Changes to a minibinder against a Rhizobium VOC domain-containing protein

The starting design is a 68-residue minibinder that lies along one strand of its target, a VOC domain-containing protein from Rhizobium, and reaches over to a neighboring helix. All structures here are computed, and so is every judgment of whether a change strengthens, weakens or maintains binding.

Target sequence: MNAAGIGRIILYAHDVDAMVAFYAHHFGFRARSVLGEAMTELTPVEGGTVLLIQKAGDGLTHGQSILELVFDVVDVDDFVTRATERGLAFSPVVQAEGYRYARTTDPNGNTISVSSRAFMPR

Starting binder sequence: QLPLITKEEKKAFLKEAQEAYEKAVAELEAAGEAEEIDRLIVSNTFTTKNGYTVRVEFQGDEVDWYYN

The two are predicted to dock like this:
Amino acid sequence: MNAAGIGRIILYAHDVDAMVAFYAHHFGFRARSVLGEAMTELTPVEGGTVLLIQKAGDGLTHGQSILELVFDVVDVDDFVTRATERGLAFSPVVQAEGYRYARTTDPNGNTISVSSRAFMPR
Amino acid sequence: QLPLITKEEKKAFLKEAQEAYEKAVAELEAAGEAEEIDRLIVSNTFTTKNGYTVRVEFQGDEVDWYYN
């Protein structure tokens, strides 16, 4: 019996509205909420793991760097160019062995990246 | 690092979209078409002060936001 894949990731946010808008606008999520409930569900338009945005408790600090979300994109340079035009700056694109990647920061200070590694030939 | 939508804008857009949905429900009820409410989706498009387009869709108590 195999473990199920990761179905959901919870991101705690100090400014929930900013985090929701950031991921929905720059990374292609549909944001859904239910009236009377505090959690916002981000469903990727092209498939992938759902993100749940919840309000951070007072004890959580900005810039949690233990985990890094990686978004799979076929063409990192194009993504970074388009993102720059939409107001999101990335670090310089890095050439790895057979793929490229770049990093940026979300509104809560988490490091995230885009990478073409998933599209390398197997 | 400017927010794409302020808390005040999000609250105002939500209120307007919810009112539009409630009006549409009332119209179906008045027309004797209450069974259509389960399929009713009401969509509204707004522009933020920063020029971003936001679409808000209601279906029952579910609210979808599209930031384009």
């Amino acid at each position: 019996m195999n473990a199920a894949g990761i179905g959901r990731i919870i991101l705690y946010a100090h400014d929930v509205d900013a985090m929701v808008a950031f991921y929905a606008h720059h990374f292609g999520f549909r944001a859904r909420s239910v009236l009377g409930e505090a959690m916002t569900e981000l469903t990727p338009v092209e498939g992938g793991t759902v993100l749940l945005i919840q309000k951070a408790g007072d004890g959580l600090t900005h810039g949690q760097s233990i985990l890094e979300l990686v978004f799979d994109v076929v063409d990192v340079d194009d993504f970074v160019t388009r993102a720059t035009e939409r107001g999101l700056a990335f670090s310089p694109v890095v050439q790895a062995e057979g793929y490229r990647y770049a990093r940026t920061t979300d509104p809560n200070g988490n490091t995230i990246s885009v990478s073409s590694r998933a599209f390398m030939p197997r | 690092q400017l927010p794409l939508i302020t808390k005040e804008e999000k609250k105002a857009f939500l209120k307007e979209a919810q009112e539009a949905y409630e009006k549409a429900v009332a119209e179906l009820e008045a027309a004797g078409e209450a069974e259509e409410i389960d399929r009713l989706i009401v969509s509204n498009t707004f522009t933020t002060k920063n020029g971003y387009t936001v679409r808000v869709e209601f279906q029952g108590d579910e609210v979808d936001w599209y930031y384009n």

The binder's third strand and the loop before it pair with the target through backbone hydrogen bonds, from binder D61, V63 and W65 to target L35, S33 and A31, respectively. Along this seam, binder E62, D64 and Y66 meet target R30 and R32, while binder F58 and V63 rest against target L35. Binder L4, Y52 and Y67 gather around A21, A24 and H25 on the target helix. From the binder's first helix, K7 and K10 reach an acidic patch formed by target D15 and D17.

The first variant is Y67→A, in the binder's third strand, where the tyrosine lies against target A21, A24 and H25. The change is predicted to be deleterious. The complex can no longer be modelled with confidence, so there are no new contacts to read. A plausible reason is that a methyl group cannot cover the stretch of helix that the ring covered.

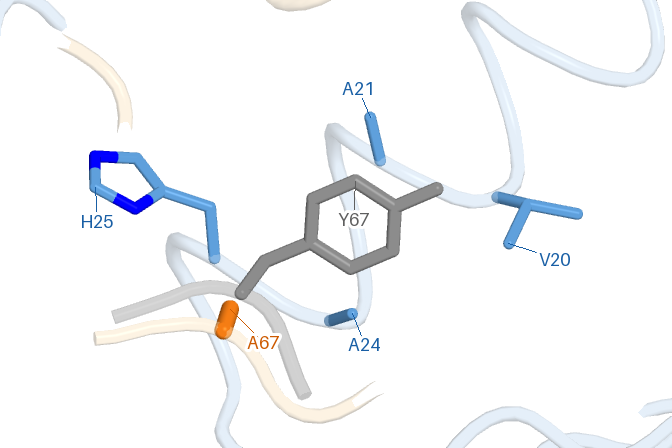
Y67→A near target V20, A21, A24 and H25, with the old side chain in gray, the new one in orange and target residues in blue. Throughout, dashed lines are the polar contacts of just the one model drawn; a bond that most other predictions lack is treated as absent in the text.

The next variant combines W65→I with Y67→A. Binder W65 hydrogen-bonds through its backbone to target A31, and Y67 covers the helix. The pair is predicted to be strongly deleterious, and again no reliable placement emerges. Since Y67→A is unfavorable by itself, this says little about isoleucine at position 65.

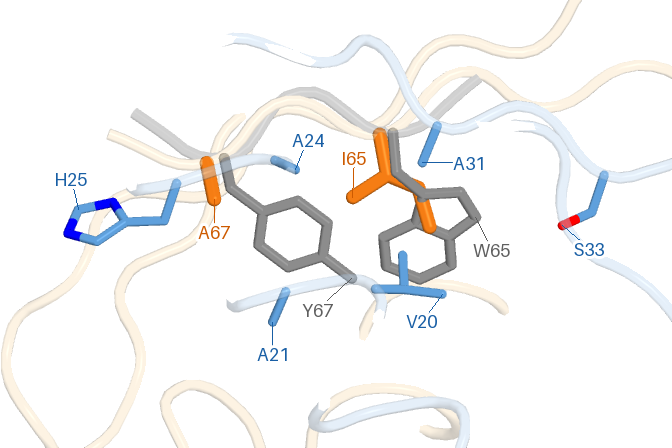
W65→I and Y67→A, with target V20, A21, A24, H25, A31 and S33.

D61→K and E62→I replace neighboring acids where the binder's loop enters the third strand. D61 touches target V34 and L35 and bonds to the L35 backbone, while E62 forms a salt bridge with target R32. Together they are predicted to be beneficial, and both are carried forward. K61 keeps the backbone bond, and I62 packs against R32. The nonpolar stem of an arginine can be a good partner for a branched hydrocarbon, and removing negative charge near target E37 may also help, but the contributions cannot be separated.

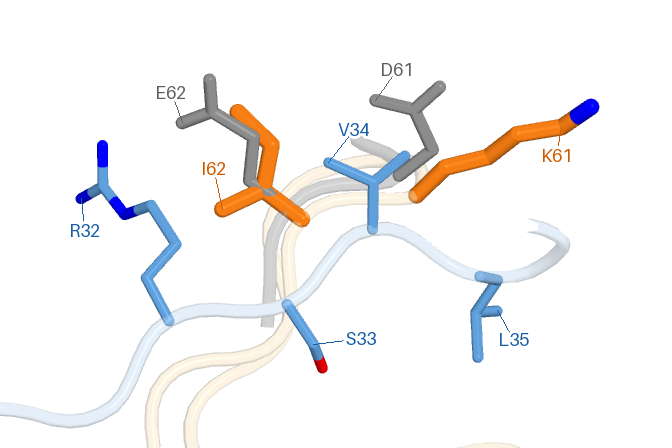
D61→K and E62→I, with target R32, S33, V34 and L35.

W65→I now comes alone, at the binder residue whose backbone pairs with target A31. It is predicted to be beneficial and joins the best design so far. The backbone bond persists and no new contact appears, so the contacts do not explain the gain. Isoleucine's preference for strands might steady the pairing. The earlier double change probably suffered mainly from losing Y67.

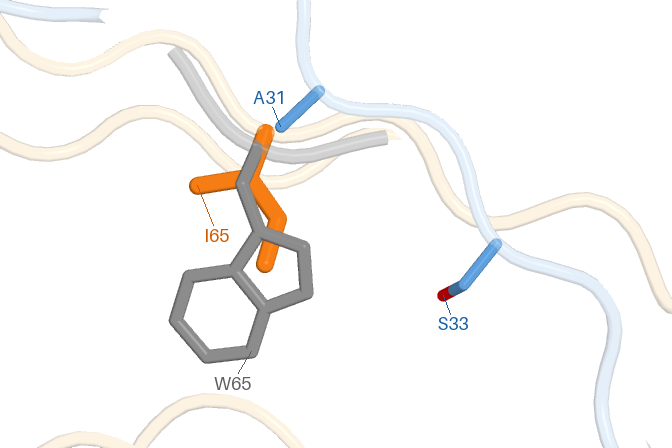
W65→I, with target A31 and S33.

The following variant carries K7→H and V63→N. Binder K7 forms salt bridges with target D15 and D17, and V63 pairs with the S33 backbone while resting on L35. The combination is predicted to be deleterious. H7 offers only a hydrogen bond to D17. N63 keeps the pairing and adds packing and a hydrogen bond at S33, but leaves L35. A mostly uncharged histidine beside the acids could be responsible, as could asparagine, which suits strands less well than valine.

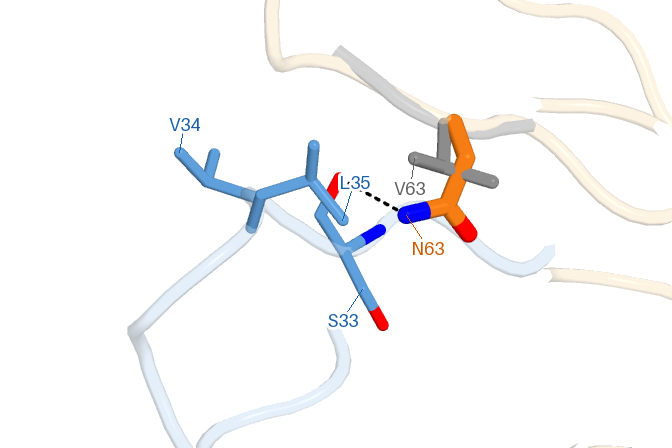
V63→N, with target S33, V34 and L35.

Y52→L alters the binder's second strand, where the tyrosine leans on target H25. This change is predicted to be beneficial and is kept. Leucine touches the same histidine, so the contacts give no clear cause. A smaller nonpolar side chain may simply fit better in a spot shared with binder L4 and Y67.

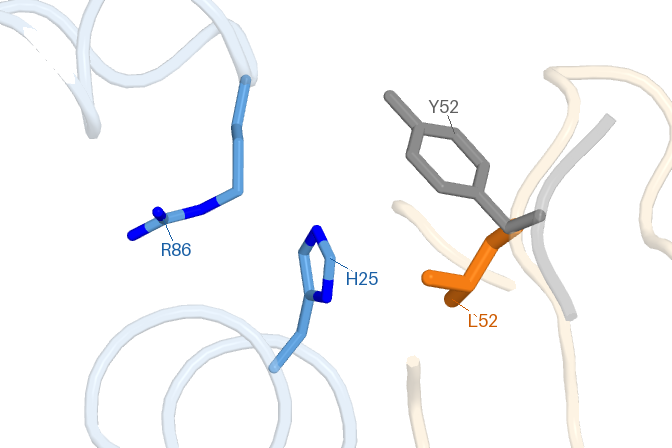
Y52→L, with target H25 and R86.

Y67→A returns on this updated background, in which the tyrosine reaches target V20 as well as A21, A24 and H25. The result is predicted to be strongly deleterious. A67 still touches A24 and H25, with a backbone hydrogen bond to H25, but V20 and A21 are out of its reach. Binder K61 also loses its packing on target L35. The ring's broad coverage of the helix seems to matter more than the added bond.

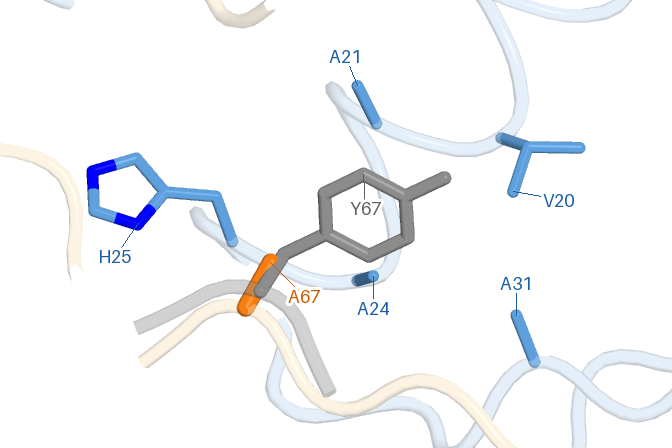
Y67→A, with target V20, A21, A24, H25 and A31.

In the binder's first helix, K10→Y replaces a lysine that both packs against target D17 and forms a salt bridge with it. The substitution is predicted to be deleterious. Tyrosine keeps the packing but has no charge to offer. Binder K7 also loses its salt bridge to D17, while gaining packing on D15. This suggests that D17 needs a positive partner as well as a surface to rest against.

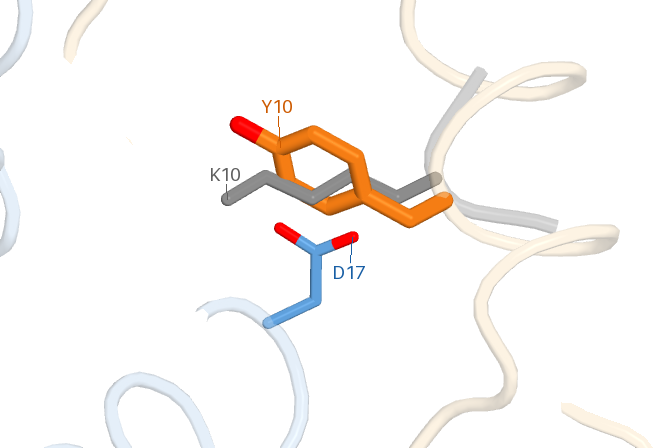
K10→Y, with target D17.

L4→I and I65→M are made together. Binder L4, in the loop near the N-terminus, touches target A21 and H25, and I65 pairs with the A31 backbone. The variant is predicted to be beneficial and becomes the best design so far. I4 extends its packing to target F22, and M65 holds the same backbone bond, although binder K61 slips off L35 and Y67 off V20. A closer fit at position 4 is a possible reason, but neither change is isolated. Methionine is unbranched, so branching does not appear essential at position 65.

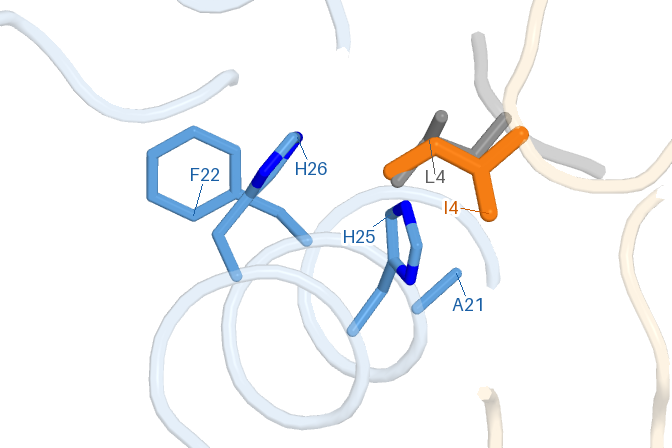
L4→I, with target A21, F22, H25 and H26.

Y67→T puts a small, strand-favoring residue in place of the ring that spans target A21, A24 and H25. It is predicted to be strongly deleterious. Threonine only grazes A24 and H25. Like alanine, it is probably too short to cover the helix, and keeping a hydroxyl group does not compensate.

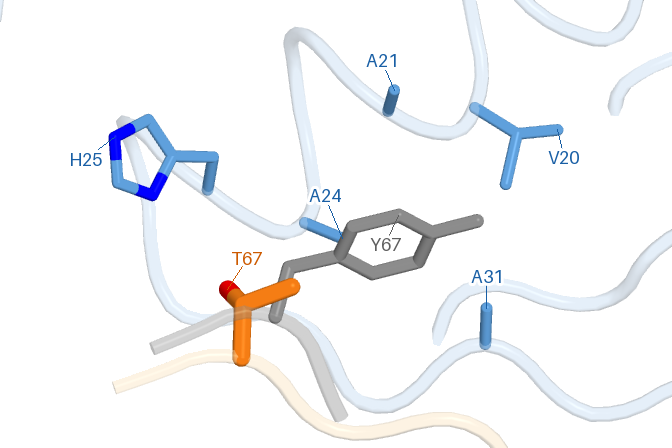
Y67→T, with target V20, A21, A24, H25 and A31.

K10→G removes the side chain that rests on target D17 and pairs with its charge. A strongly deleterious effect is predicted. G10 makes no lasting contact, and binder K7 loses its salt bridges to D15 and D17. Added packing, of K7 on D15, K61 on L35 and Y67 on V20, does not make up for this. Glycine gives up the packing that tyrosine retained and may also loosen the helix that positions K7.

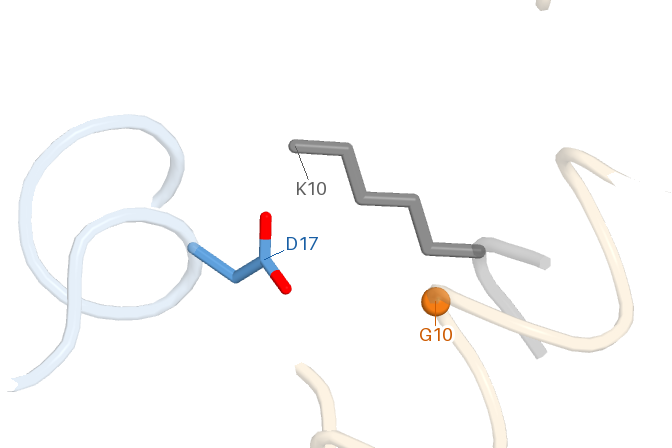
K10→G, with target D17.

I62→T changes the third-strand residue that lies against target R32. The change is predicted to be neutral, and I62 stays. Threonine packs on the same arginine. Both side chains branch close to the backbone, so that shape may count for more here than being entirely nonpolar.

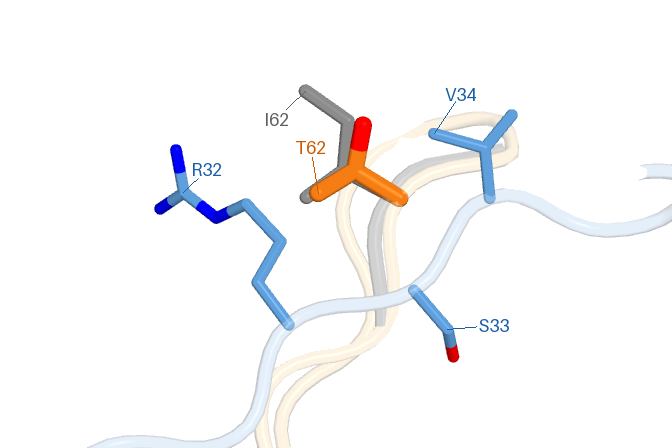
I62→T, with target R32, S33 and V34.

Next come L52→K and K61→E. Binder L52 touches target H25, and K61 bonds to the L35 backbone. Together these are predicted to be deleterious. K52 still touches H25, and E61 keeps the backbone bond and adds packing on L35, so lost contacts are not the explanation. Charge may be: lysine brings it into a largely nonpolar cluster, and glutamate restores an acid near target E37. Either could account for the result.

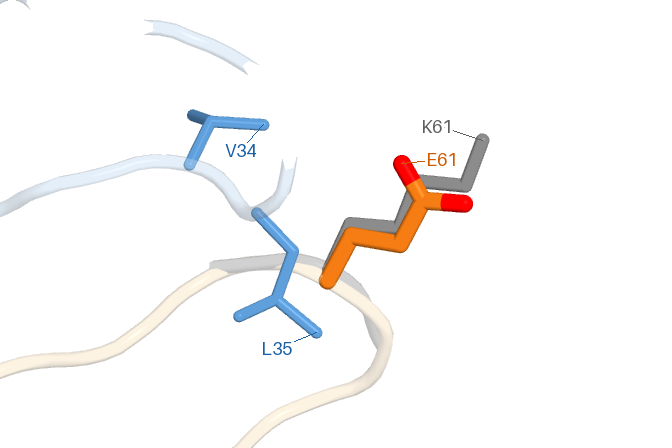
K61→E, with target V34 and L35.

V63→Q and D64→Q alter the middle of the paired strand. Binder V63 bonds to the target S33 backbone and touches L35, while D64 packs on R30 and R32 and forms a salt bridge with R32. This variant is predicted to be strongly deleterious. Q63 keeps the pairing but trades L35 for packing and a hydrogen bond on S33. Q64 still touches the arginines and hydrogen-bonds to R30, but the salt bridge is gone. The new polar contacts appear to be poor replacements for the valine, the acid, or both.

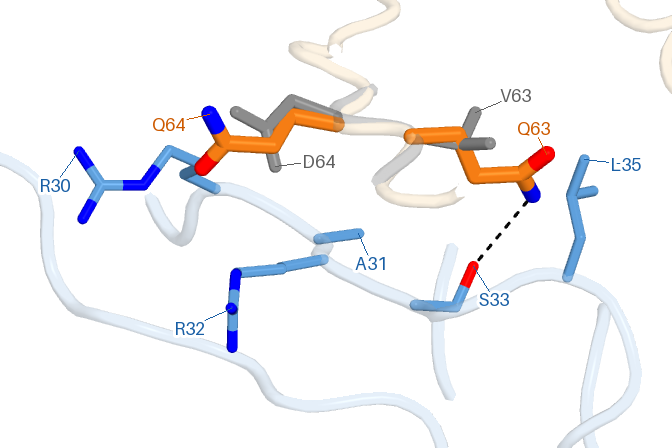
V63→Q and D64→Q, with target R30, A31, R32, S33 and L35.

K61→R keeps a positive charge on the loop residue that bonds to the target L35 backbone. Its effect is predicted to be neutral, so K61 remains. Arginine preserves that bond, adds another to the L35 backbone, packs on V34 and forms a salt bridge with E37. The richer contacts bring no computed gain, perhaps because they are exposed to water and require a flexible side chain to hold still.

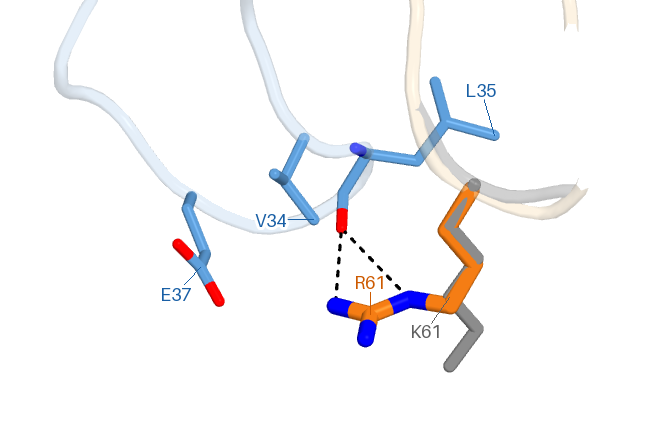
K61→R, with target V34, L35 and E37.

Q18→R and F58→M both lie near target L35. Binder Q18, in the first helix, just brushes it, and F58, in the second strand, packs against it. The pair is predicted to be neutral and is not carried forward. Neither new residue holds a steady contact with the target, and binder V63 also leaves L35 while K61 moves onto it. Packing around this leucine seems able to rearrange at little cost.

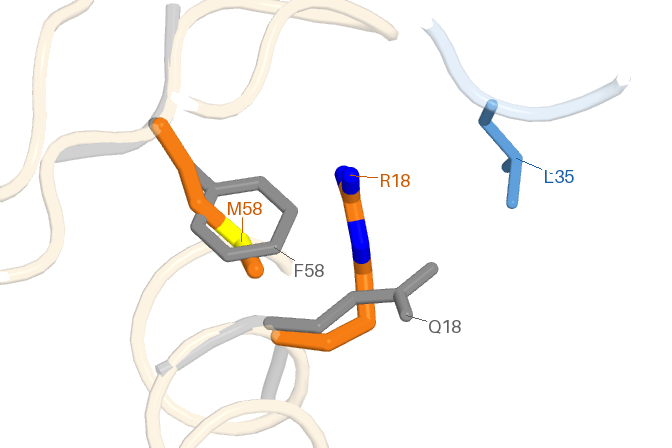
Q18→R and F58→M, with target L35.

V63→T and D64→E make chemically modest changes to the valine that touches target L35 and the aspartate that pairs with R32 and packs on R30 and R32. They are predicted to be strongly deleterious. T63 keeps its backbone bond to S33 but leaves L35, which binder K61 now touches. E64 forms salt bridges with R30 and R32 but no longer packs on R30. The contacts do not readily explain so large a drop, given that V63 left L35 harmlessly in the previous variant. A polar group at position 63 may be costly in itself, or the longer acid may fit poorly.

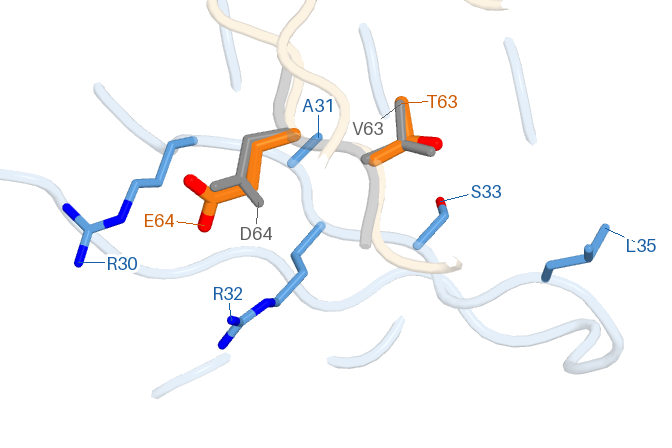
V63→T and D64→E, with target R30, A31, R32, S33 and L35.

I4→L and I62→E restore two starting residues. Binder I4 touches target A21, F22 and H25, and I62 rests on R32. The reversal is predicted to be deleterious. L4 loses F22, and E62 only skims R32, S33 and V34 without recovering its original salt bridge. Elsewhere, binder K7 loses its salt bridge to D15 and Y67 regains V20. The result is consistent with a preference for isoleucine at one or both positions, without showing which.

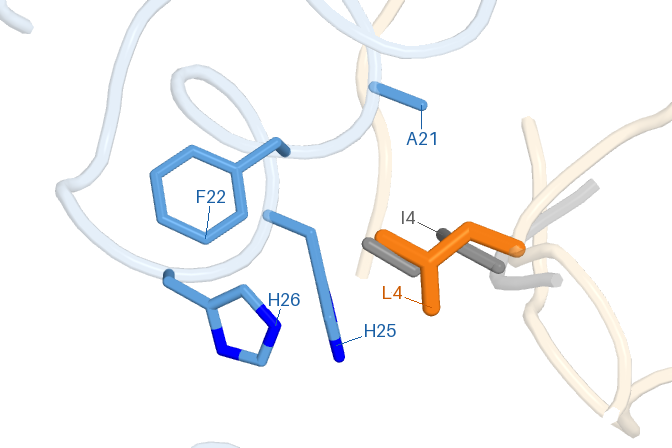
I4→L, with target A21, F22, H25 and H26.

K7→D reverses the charge of the binder residue that forms salt bridges with target D15 and D17. This is predicted to be strongly deleterious. D7 sits close to those same acids, so attraction most likely turns into repulsion.

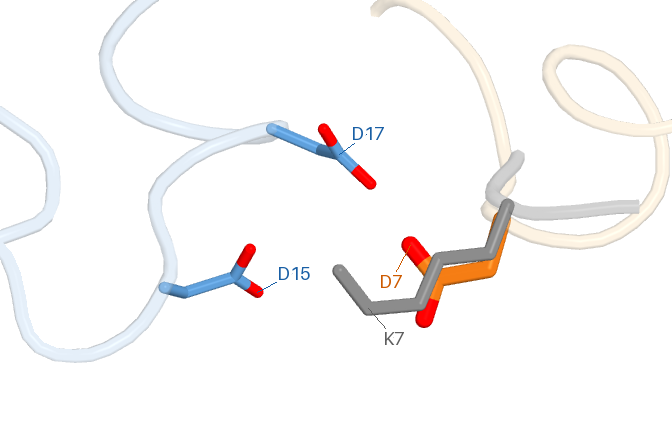
K7→D, with target D15 and D17.

The best design overall carries L4→I, Y52→L, D61→K, E62→I and W65→M, the last reached by way of isoleucine. Its complex is modelled with confidence, and it is predicted to bind far better than the starting design.

Final binder sequence: QLPIITKEEKKAFLKEAQEAYEKAVAELEAAGEAEEIDRLIVSNTFTTKNGLTVRVEFQGKIVDMYYN

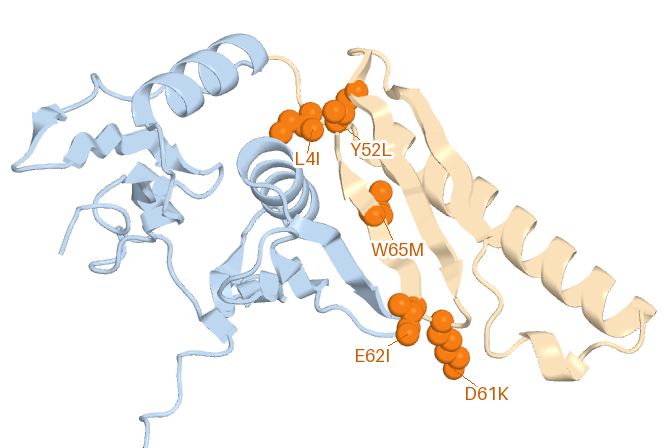
The whole final complex, with the target in pale blue, the binder in pale orange and the side chains that differ from the start as orange spheres.

Against this target, the predictions favor a binder that pairs its backbone with A31, S33 and L35 while covering the neighboring helix and matching the acidic patch. The clearest side-chain preferences are a large ring at binder position 67, over target A21, A24 and H25, and lysines at positions 7 and 10, facing target D15 and D17. Small residues at 67, an acid at 7, and tyrosine or glycine at 10 are all disfavored.

Around target H25, the predictions favor medium-sized nonpolar residues: leucine at binder position 52 and, less certainly, isoleucine at 4. Along the strand, they favor isoleucine over tryptophan at 65, with methionine also suitable, isoleucine or threonine at 62 against target R32, and lysine or arginine at 61. Acids at 61 and 62 appear less suitable, and V63 and D64 are best retained, although the evidence for both points comes only from combined changes. Extra hydrogen bonds or salt bridges along this strand do not by themselves promise stronger predicted binding.